The starting design is an 88-residue helical minibinder, and its target is the INAPERTURATE POLLEN 1 homolog from the grass family, Poaceae.

Target sequence: MPRPPPPPPPGRGAPGARRPMREFFAAWLSTLRSPLLPLLRRALSSSSSSSSGGWDDPLSSAAAAVEAHFQAHWSALDAAARQDPAQAVSAGDWRSPLELPFLWVGDLHPSLVTSLLRSLSPSPRLLAATDRVDRRIRAAVPSISDRLRRVQEAFISAEVSGAADVEAFLEELKDVALDANRLRRGVLSELVAAAGGYQAALFLEALSRFVLSMHDPEVLRRFDQCRASPGS

Starting binder: MEKTFEEFYEETFGNIEEMLGLSVSERIEQKRLNKAFIDVVHLLKEIEGEGLSPEEINAKIRQVFIENNASDETWEKFEKLKLDPANQ

Predicted structure:
């Protein structure tokens, strides 16, 4: 029987891992949509009305909550990678089809983060930090991507010869997924720390809005109106 | 009136190639290959111990690529990996 394209029924591969991530991500998006993003926007609006740095505490608290929310997402992905490493490096069934071009090793490409930040007219100091982070991304992304490719190619070659060690292969996939998420954690953490209150909040608002838009039913409806060209 | 994926993404999210270094089409094909490969790993785990011949296994792998809408070019790259002396 030819296997249809996903979504397969639960129970393929590591049977429980995909269902926990689907439930986690639905709740994660819901929490980002409400109350986190509205609270961040309210804090931003109040800071725009402020004449001094007296607004830092509420804005810093809202920004910290949103950053922690993104870090929690990567913690859940790390847990999923420990359960089913093969699924962790691919697009999971919890992803919107709109997300596909943005994905890298199981989640959003880290260059998305620096690109969004650059679009917000960062201060010269923040721009310098962004440049440093981009240099790390330009080194790490190809390195991790090449390692993933080599691991997959070695597995296929070993399977053909009957020498495949599936457990070693899965362990290597897990390490690739964890390394990719370590990069994402570090990129976000470093940029938020460098930005500080107002700029960090603007950046996290933009990132949140971008993520939510990829799950917006109206955006999805417009996407479905494109020539959804199979094979093209 | 039909938009391409590139036109949709540019209008909705911005220039993906500028942000991420590859076009929308290139990134989508990379994800199809990665997904097909991962489905192959799960397939091999499912059929472990069934005593299938190499020909039977290869046919099942080919079917996974078909089900993932992998291009003929992508399948040919995969087949070449199996024949590469460096991977033997």
């Amino acid at each position: 029987m030819p296997r249809p394209p996903p979504p397969p029924p639960p129970g393929r591969g590591a049977p429980g891992a995909r269902r926990p991530m689907r439930e986690f991500f639905a709740a994660w998006l819901s929490t980002l949509r409400s109350p986190l993003l509205p609270l961040l926007r309210r804090a931003l609006s109040s800071s725009s009305s402020s004449s001094s740095g007296g607004w830092d505490d509420p804005l810093s608290s809202a920004a910290a909550a949103v950053e922690a929310h993104f870090q929690a997402h990567w913690s859940a992905l790390d847990a999923a990678a420990r359960q089913d490493p093969a699924q962790a490096v691919s697009a999971g069934d919890w992803r919107s089809p709109l997300e596909l071009p943005f994905l890298w090793v199981g989640d959003l490409h880290p260059s998305l983060v620096t690109s969004l930040l650059r679009s917000l007219s960062p201060s010269p100091r923040l721009l310098a930090a962004t440049d440093r982070v981009d240099r790390r991304i330009r080194a790490a992304v190809p390195s991790i991507s090449d390692r993933l490719r080599r691991v997959q190619e070695a597995f296929i070659s070993a399977e053909v010869s009957g020498a495949a060690d599936v457990e070693a292969f899965l362990e290597e996939l897990k390490d690739v997924a964890l390394d990719a998420n370590r990069l994402r954690r570090g990129v976000l953490s470093e940029l938020v720390a460098a930005a500080g209150g107002y700029q960090a909040a603007l950046f996290l608002e933009a990132l949140s809005r971008f993520v939510l838009s990829m799950h917006d039913p109206e955006v999805l409806r417009r996407f479905d109106q494109c020539r959804a060209s199979p094979g093209s | 009136m039909e938009k391409t994926f590139e036109e949709f993404y540019e209008e909705t999210f911005g220039n993906i190639e500028e942000m991420l270094g590859l076009s929308v089409s290139e990134r989508i094909e990379q994800k199809r290959l990665n997904k097909a490969f991962i489905d192959v790993v799960h397939l091999l785990k499912e059929i472990e111990g069934e005593g299938l011949s190499p020909e039977e296994i290869n046919a099942k792998i080919r079917q996974v690529f078909i089900e993932n809408n992998a291009s003929d070019e992508t399948w040919e790259k995969f087949e070449k990996l199996k024949l590469d002396p460096a991977n033997q």

The binder's first two helices lay hydrophobic side chains against a target patch around Leu98, Phe102 and Phe223. Its long third helix runs from the target's Pro101 and Leu103 across to Phe155 and Phe169, while its fifth helix rests near target Ile156. Nothing here has been measured: both the structures and the effects of the mutations are computed predictions.

Each mutant is compared with the parent sequence, meaning the best design up to that point.

## K31Y in the third helix

Binder Lys31 lies against the target's Leu103 and hydrogen bonds to its backbone. With K31Y, the binder is predicted to outperform the parent sequence by a wide margin, and the mutation is carried forward.

Tyr31 keeps the Leu103 contact, adds target Leu100 and hydrogen bonds to the backbone of target Ser90. An aromatic ring probably fits these leucines better than a flexible, charged lysine does, while still offering a polar tip. Elsewhere, binder Phe13 gains target Leu98, while binder Ile16 and His42 lose target Pro101 and Asp84, respectively.

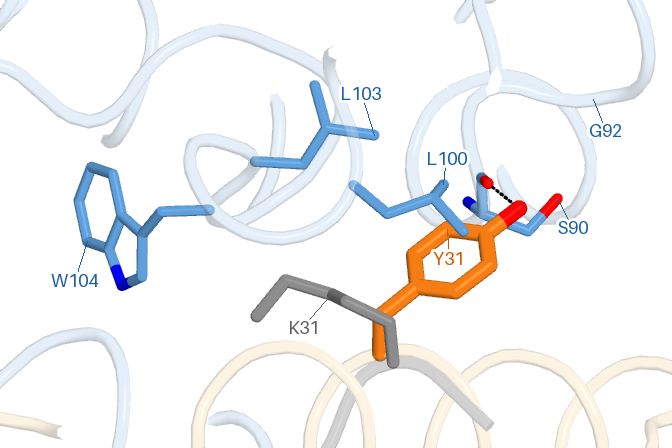
K31Y, with the old side chain in gray, the new one in orange, and target residues including Ser90, Leu100 and Leu103 in blue. Dashes in these pictures mark polar contacts in a single prediction; the discussion ignores those that don't recur across predictions.

## F8Y in the first helix

Binder Phe8 sits among the target's Leu98, Arg222, Phe223 and Cys226. If F8Y is introduced, binding is expected to stay about the same, so the parent sequence keeps phenylalanine.

Tyr8 holds on to Phe223 and Cys226, but trades packing against Leu98 and Arg222 for a hydrogen bond to that arginine. A little extra packing appears nearby, and the gains and losses may simply cancel.

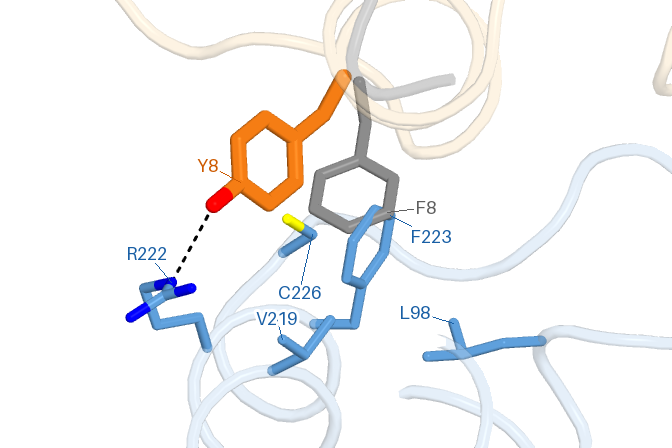
F8Y beside target Leu98, Arg222, Phe223 and Cys226.

## K3F in the N-terminal loop

Binder Lys3 only grazes the target's Cys226. After K3F, the binder likely binds as before, according to the prediction, and the mutation is set aside.

Phe3 makes the same glancing contact. A hydrophobic ring presumably has little to offer where it finds no surface to bury itself against.

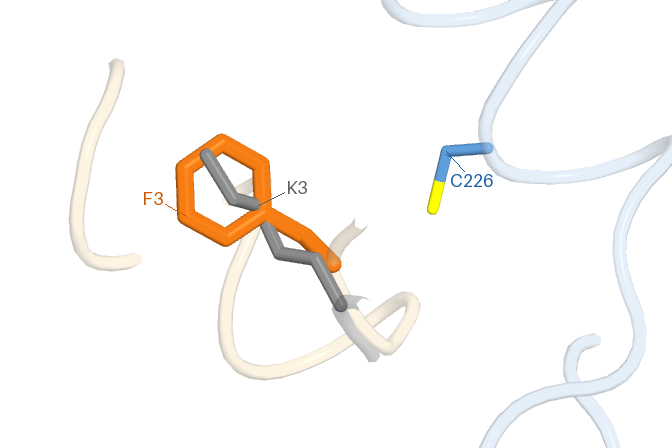
K3F near target Cys226.

## I28F in the third helix

Binder Ile28 rests on the target's Pro101. The I28F mutant is predicted to perform like the parent sequence, which stays unchanged.

The larger ring also reaches target Leu100 and Phe223. However, binder Val24 comes off Pro101, and binder Tyr31 loses its hydrogen bond to target Ser90. The added packing may be offset by this disturbance to its neighbors.

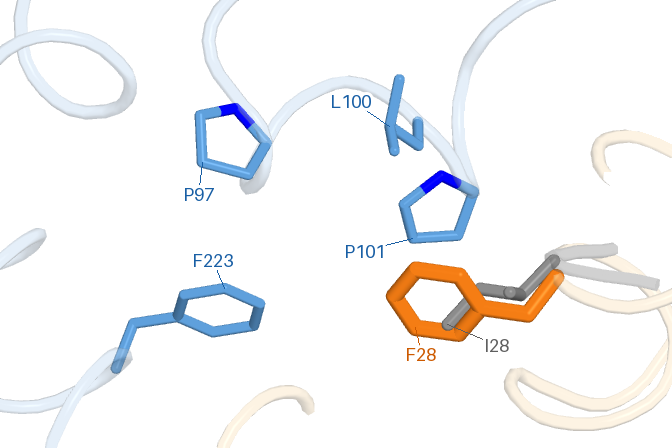
I28F with target Leu100, Pro101 and Phe223.

## F37N in the third helix

Binder Phe37 contacts the target's Gln152, Phe155, Ile156 and Phe169. With F37N in place, modelled binding stays about level, and Phe37 is retained.

Asn37 still meets Gln152 and Ile156 but no longer reaches the aromatic residues. The contacts do not explain why losing that packing costs so little.

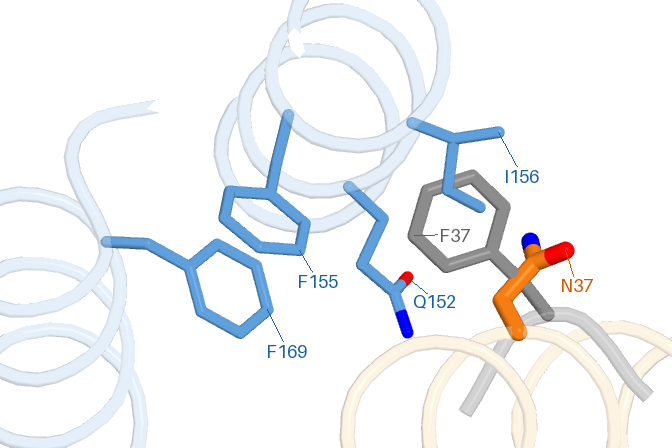
F37N facing target Gln152, Phe155, Ile156 and Phe169.

## R27Q in the third helix

Binder Arg27 leans on the target's Pro101 and hydrogen bonds to the backbone at Pro101 and Leu103. After R27Q, the binder is predicted to bind far more loosely, so arginine stays.

Gln27 still touches Pro101, but the backbone hydrogen bonds are gone, as is the one from binder Tyr31 to target Ser90. Arginine's long side chain ends in a group well suited to bridging backbone carbonyls. Glutamine probably lacks the reach and geometry to do the same.

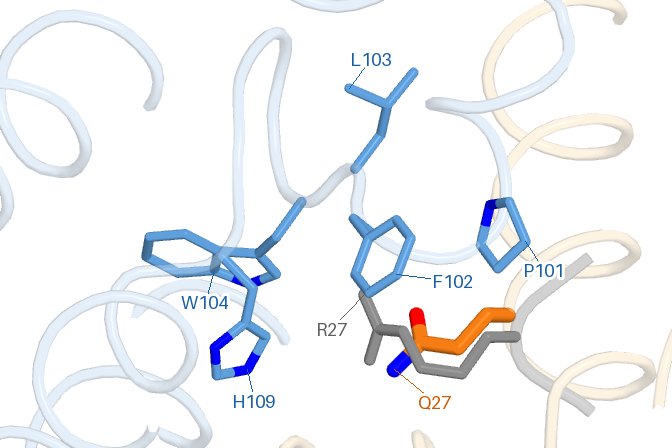
R27Q alongside target Pro101, Phe102, Leu103 and Trp104.

## L20F in the second helix

Binder Leu20 nestles against the target's Phe102, His109 and Ser111. In the prediction, L20F performs much like the parent sequence, and it is not kept.

Phe20 preserves those contacts and adds target Leu112, while binder Met19 loses target Ser115. The site seems to accept a larger hydrophobic residue without rewarding it.

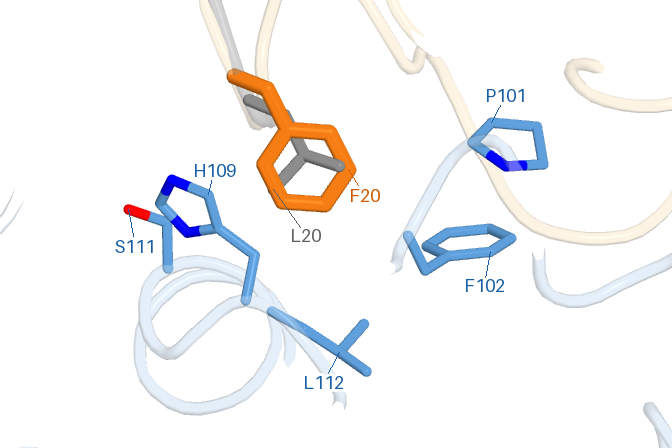
L20F among target Phe102, His109, Ser111 and Leu112.

## F13G in the first helix

Binder Phe13 is surrounded by the target's Leu98, Phe102, Phe210 and Met214. If F13G is introduced, binding is expected to weaken sharply, and the mutant is dropped.

Gly13 hardly reaches Phe102, and the binder shifts on the target. Its Phe8 loses target Leu98, Arg222 and Phe223, although its Phe5 picks up target Val219. The Phe13 ring likely anchors this whole region, and glycine may also make the helix less stable.

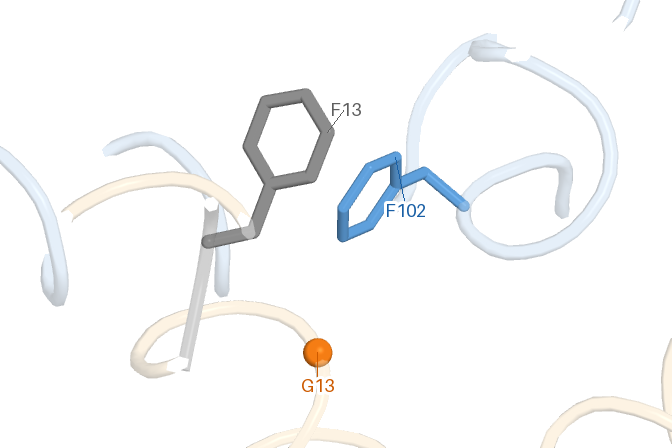
F13G near target Phe102, with the old binder laid onto the new pose.

## P85A in the fifth helix

Binder Pro85 makes no lasting contact with the target. After P85A, the binder is predicted to bind tighter, and this mutant becomes the parent sequence.

Ala85 settles against target Ile156, while binder Asn87 gives up its packing and backbone hydrogen bond with target Ser157. Proline lacks the backbone NH that helices use for hydrogen bonding, so alanine may help by relaxing the helix as well as by adding a hydrophobic contact.

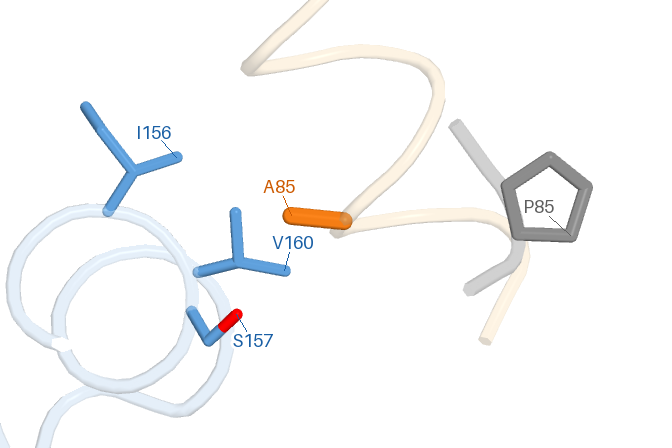
P85A with target Ile156, Ser157 and Val160, the old binder overlaid on the new pose.

## F37W in the third helix

Binder Phe37 still lies against the target's Gln152, Phe155, Ile156 and Phe169. The F37W mutant is predicted to underperform the parent sequence and is left behind.

Trp37 keeps only Gln152 and Ile156. Asparagine gives up the same aromatic contacts with no clear penalty, so tryptophan's bulk is the likelier problem. Consistent with a disturbed fit, binder Phe5, Leu20 and Val41 lose contacts with target Arg227, Ser111 and Val166, respectively.

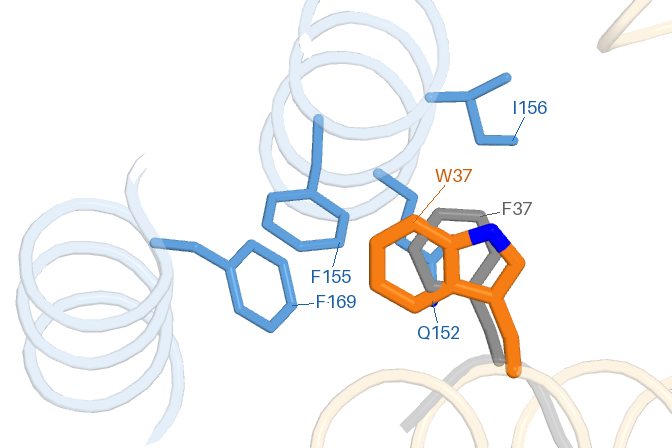
F37W against target Gln152, Phe155, Ile156 and Phe169.

## E46K in the third helix

Binder Glu46 forms a salt bridge with the target's Arg12. If E46K reverses the charge, computed binding barely changes, and the parent sequence stands.

Lys46 finds no stable partner, and binder His42 also comes away from Arg12. That arginine belongs to a loop near the target's N-terminus, where mobility and exposure to water may make a salt bridge worth little.

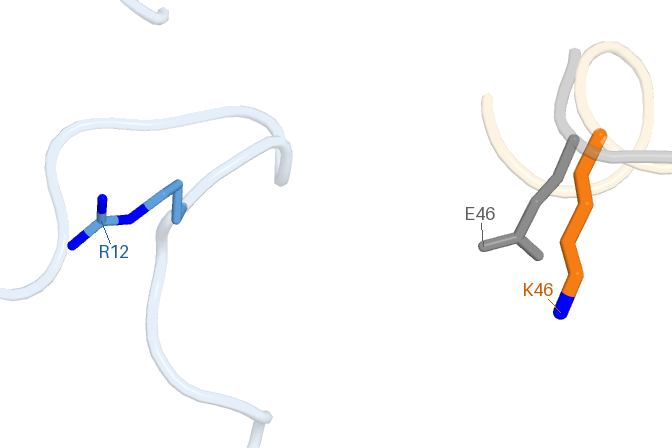
E46K and target Arg12.

## T4W in the N-terminal loop

Binder Thr4 touches the target's Ser229. After T4W, the binder is expected to bind about as before, so threonine remains.

Trp4 spreads over target Pro4, Phe223, Cys226, Arg227 and Pro230, but the backbone hydrogen bonds from binder Lys3 and Phe5 to Arg227 disappear. The loop appears to swap backbone pairing for side-chain packing of similar value.

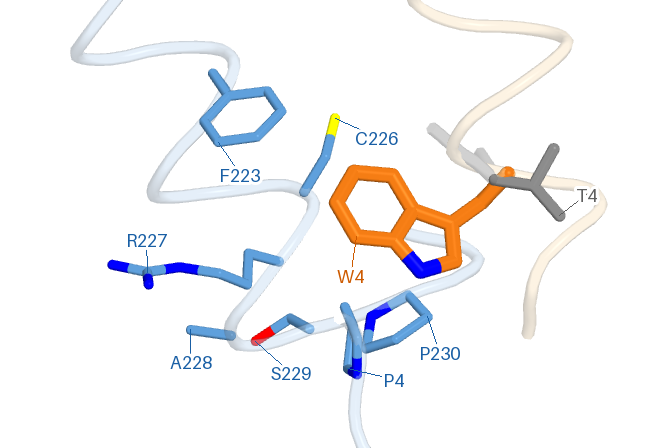
T4W among target Pro4, Phe223, Cys226, Arg227, Ser229 and Pro230.

## E2T in the N-terminal loop

Binder Glu2 lies along the target's Arg227. With E2T, predicted performance is on a par with the parent sequence, and the mutation is not adopted.

Thr2 only brushes target Ser229 and Pro230, and the loop again loses its backbone pairing with Arg227. At the binder's other end, Ala85 and Gln88 gain contacts with target Ser157. Either these compensate, or the loop contributes little to begin with.

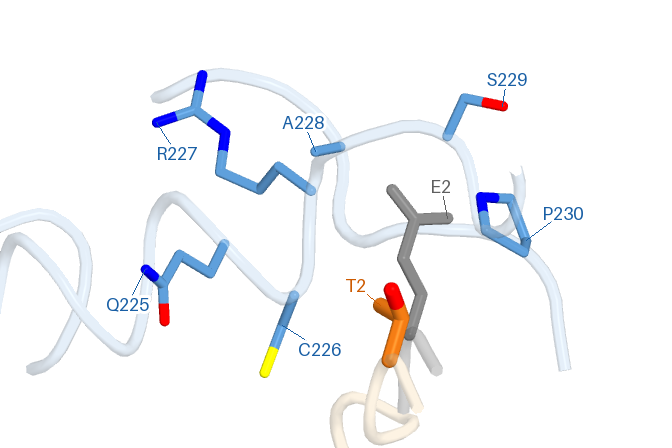
E2T near target Arg227, Ser229 and Pro230.

## L33Y in the third helix

Binder Leu33 has no consistent contact with the target. If L33Y is introduced, binding is predicted to improve, and the mutation joins the parent sequence.

Tyr33 merely skims target Gln152, too little contact to explain the gain. A more polar side chain might suit this position or steady the binder's own fold, but that is conjecture.

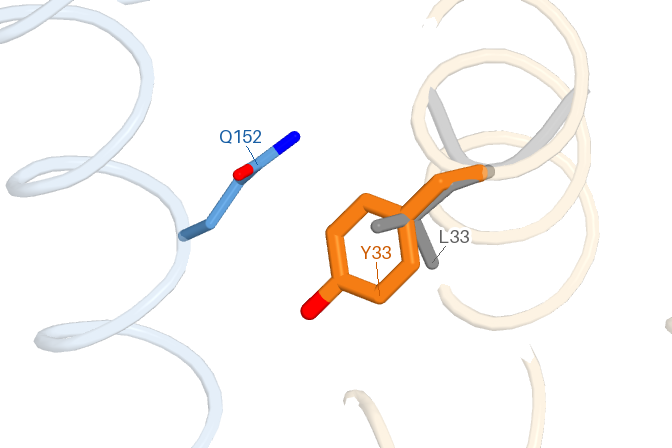
L33Y next to target Gln152.

## E2G in the N-terminal loop

In the current parent sequence, binder Glu2 both rests against the target's Arg227 and forms a salt bridge with it. After E2G, modelled binding is much as before, and Glu2 stays.

Gly2 makes no persistent contact, and binder Asn68 and Lys82 lose target Pro9 and Ile156, respectively. Together with E2T, this suggests that the glutamate side chain is dispensable.

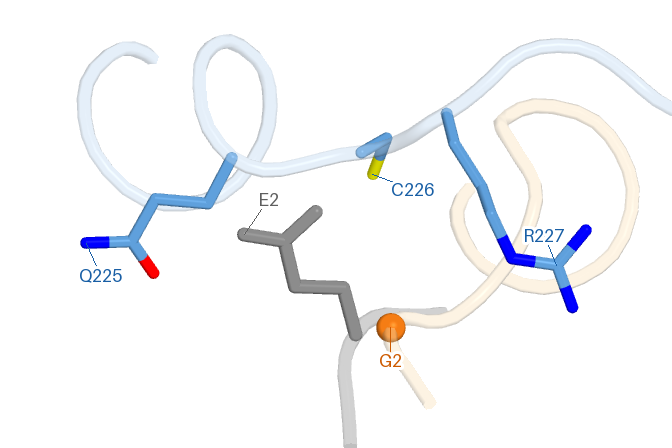
E2G beside target Gln225, Cys226 and Arg227.

## The resulting design

The top-ranked variant is K31Y/P85A/L33Y. It is predicted to bind far better than the starting design, and its interface is modelled with confidence.

Final binder: MEKTFEEFYEETFGNIEEMLGLSVSERIEQYRYNKAFIDVVHLLKEIEGEGLSPEEINAKIRQVFIENNASDETWEKFEKLKLDAANQ

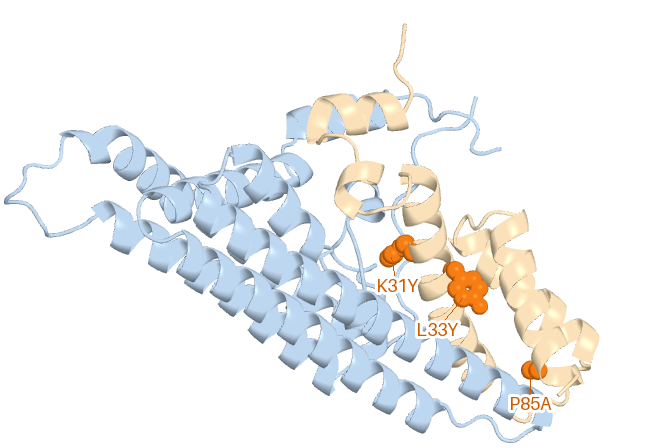
The whole final complex, with the target in pale blue, the binder in pale orange and the K31Y/P85A/L33Y side chains as orange spheres.

## What this target wants

The predictions favor a binder that grips the target's stretch from Leu98 to Leu103. Binder position 13 wants a large hydrophobic side chain such as phenylalanine, to meet target Leu98, Phe102, Phe210 and Met214. Position 27 favors arginine, which can hydrogen bond to the target backbone, and position 31 strongly favors tyrosine over lysine, with its ring against target Leu100 and Leu103.

Along the target helix bearing Gln152 and Ile156, the predictions prefer alanine to proline at binder position 85 and, for unclear reasons, tyrosine to leucine at 33. Position 37 accepts either phenylalanine or asparagine.

Larger aromatic residues at binder positions 3, 4, 8, 20 and 28 bring no clear predicted gain, and the salt bridges from Glu2 and Glu46 appear optional. The changes the predictions argue against are stripping the side chain from position 13, shortening Arg27 to glutamine and placing a bulky tryptophan at 37.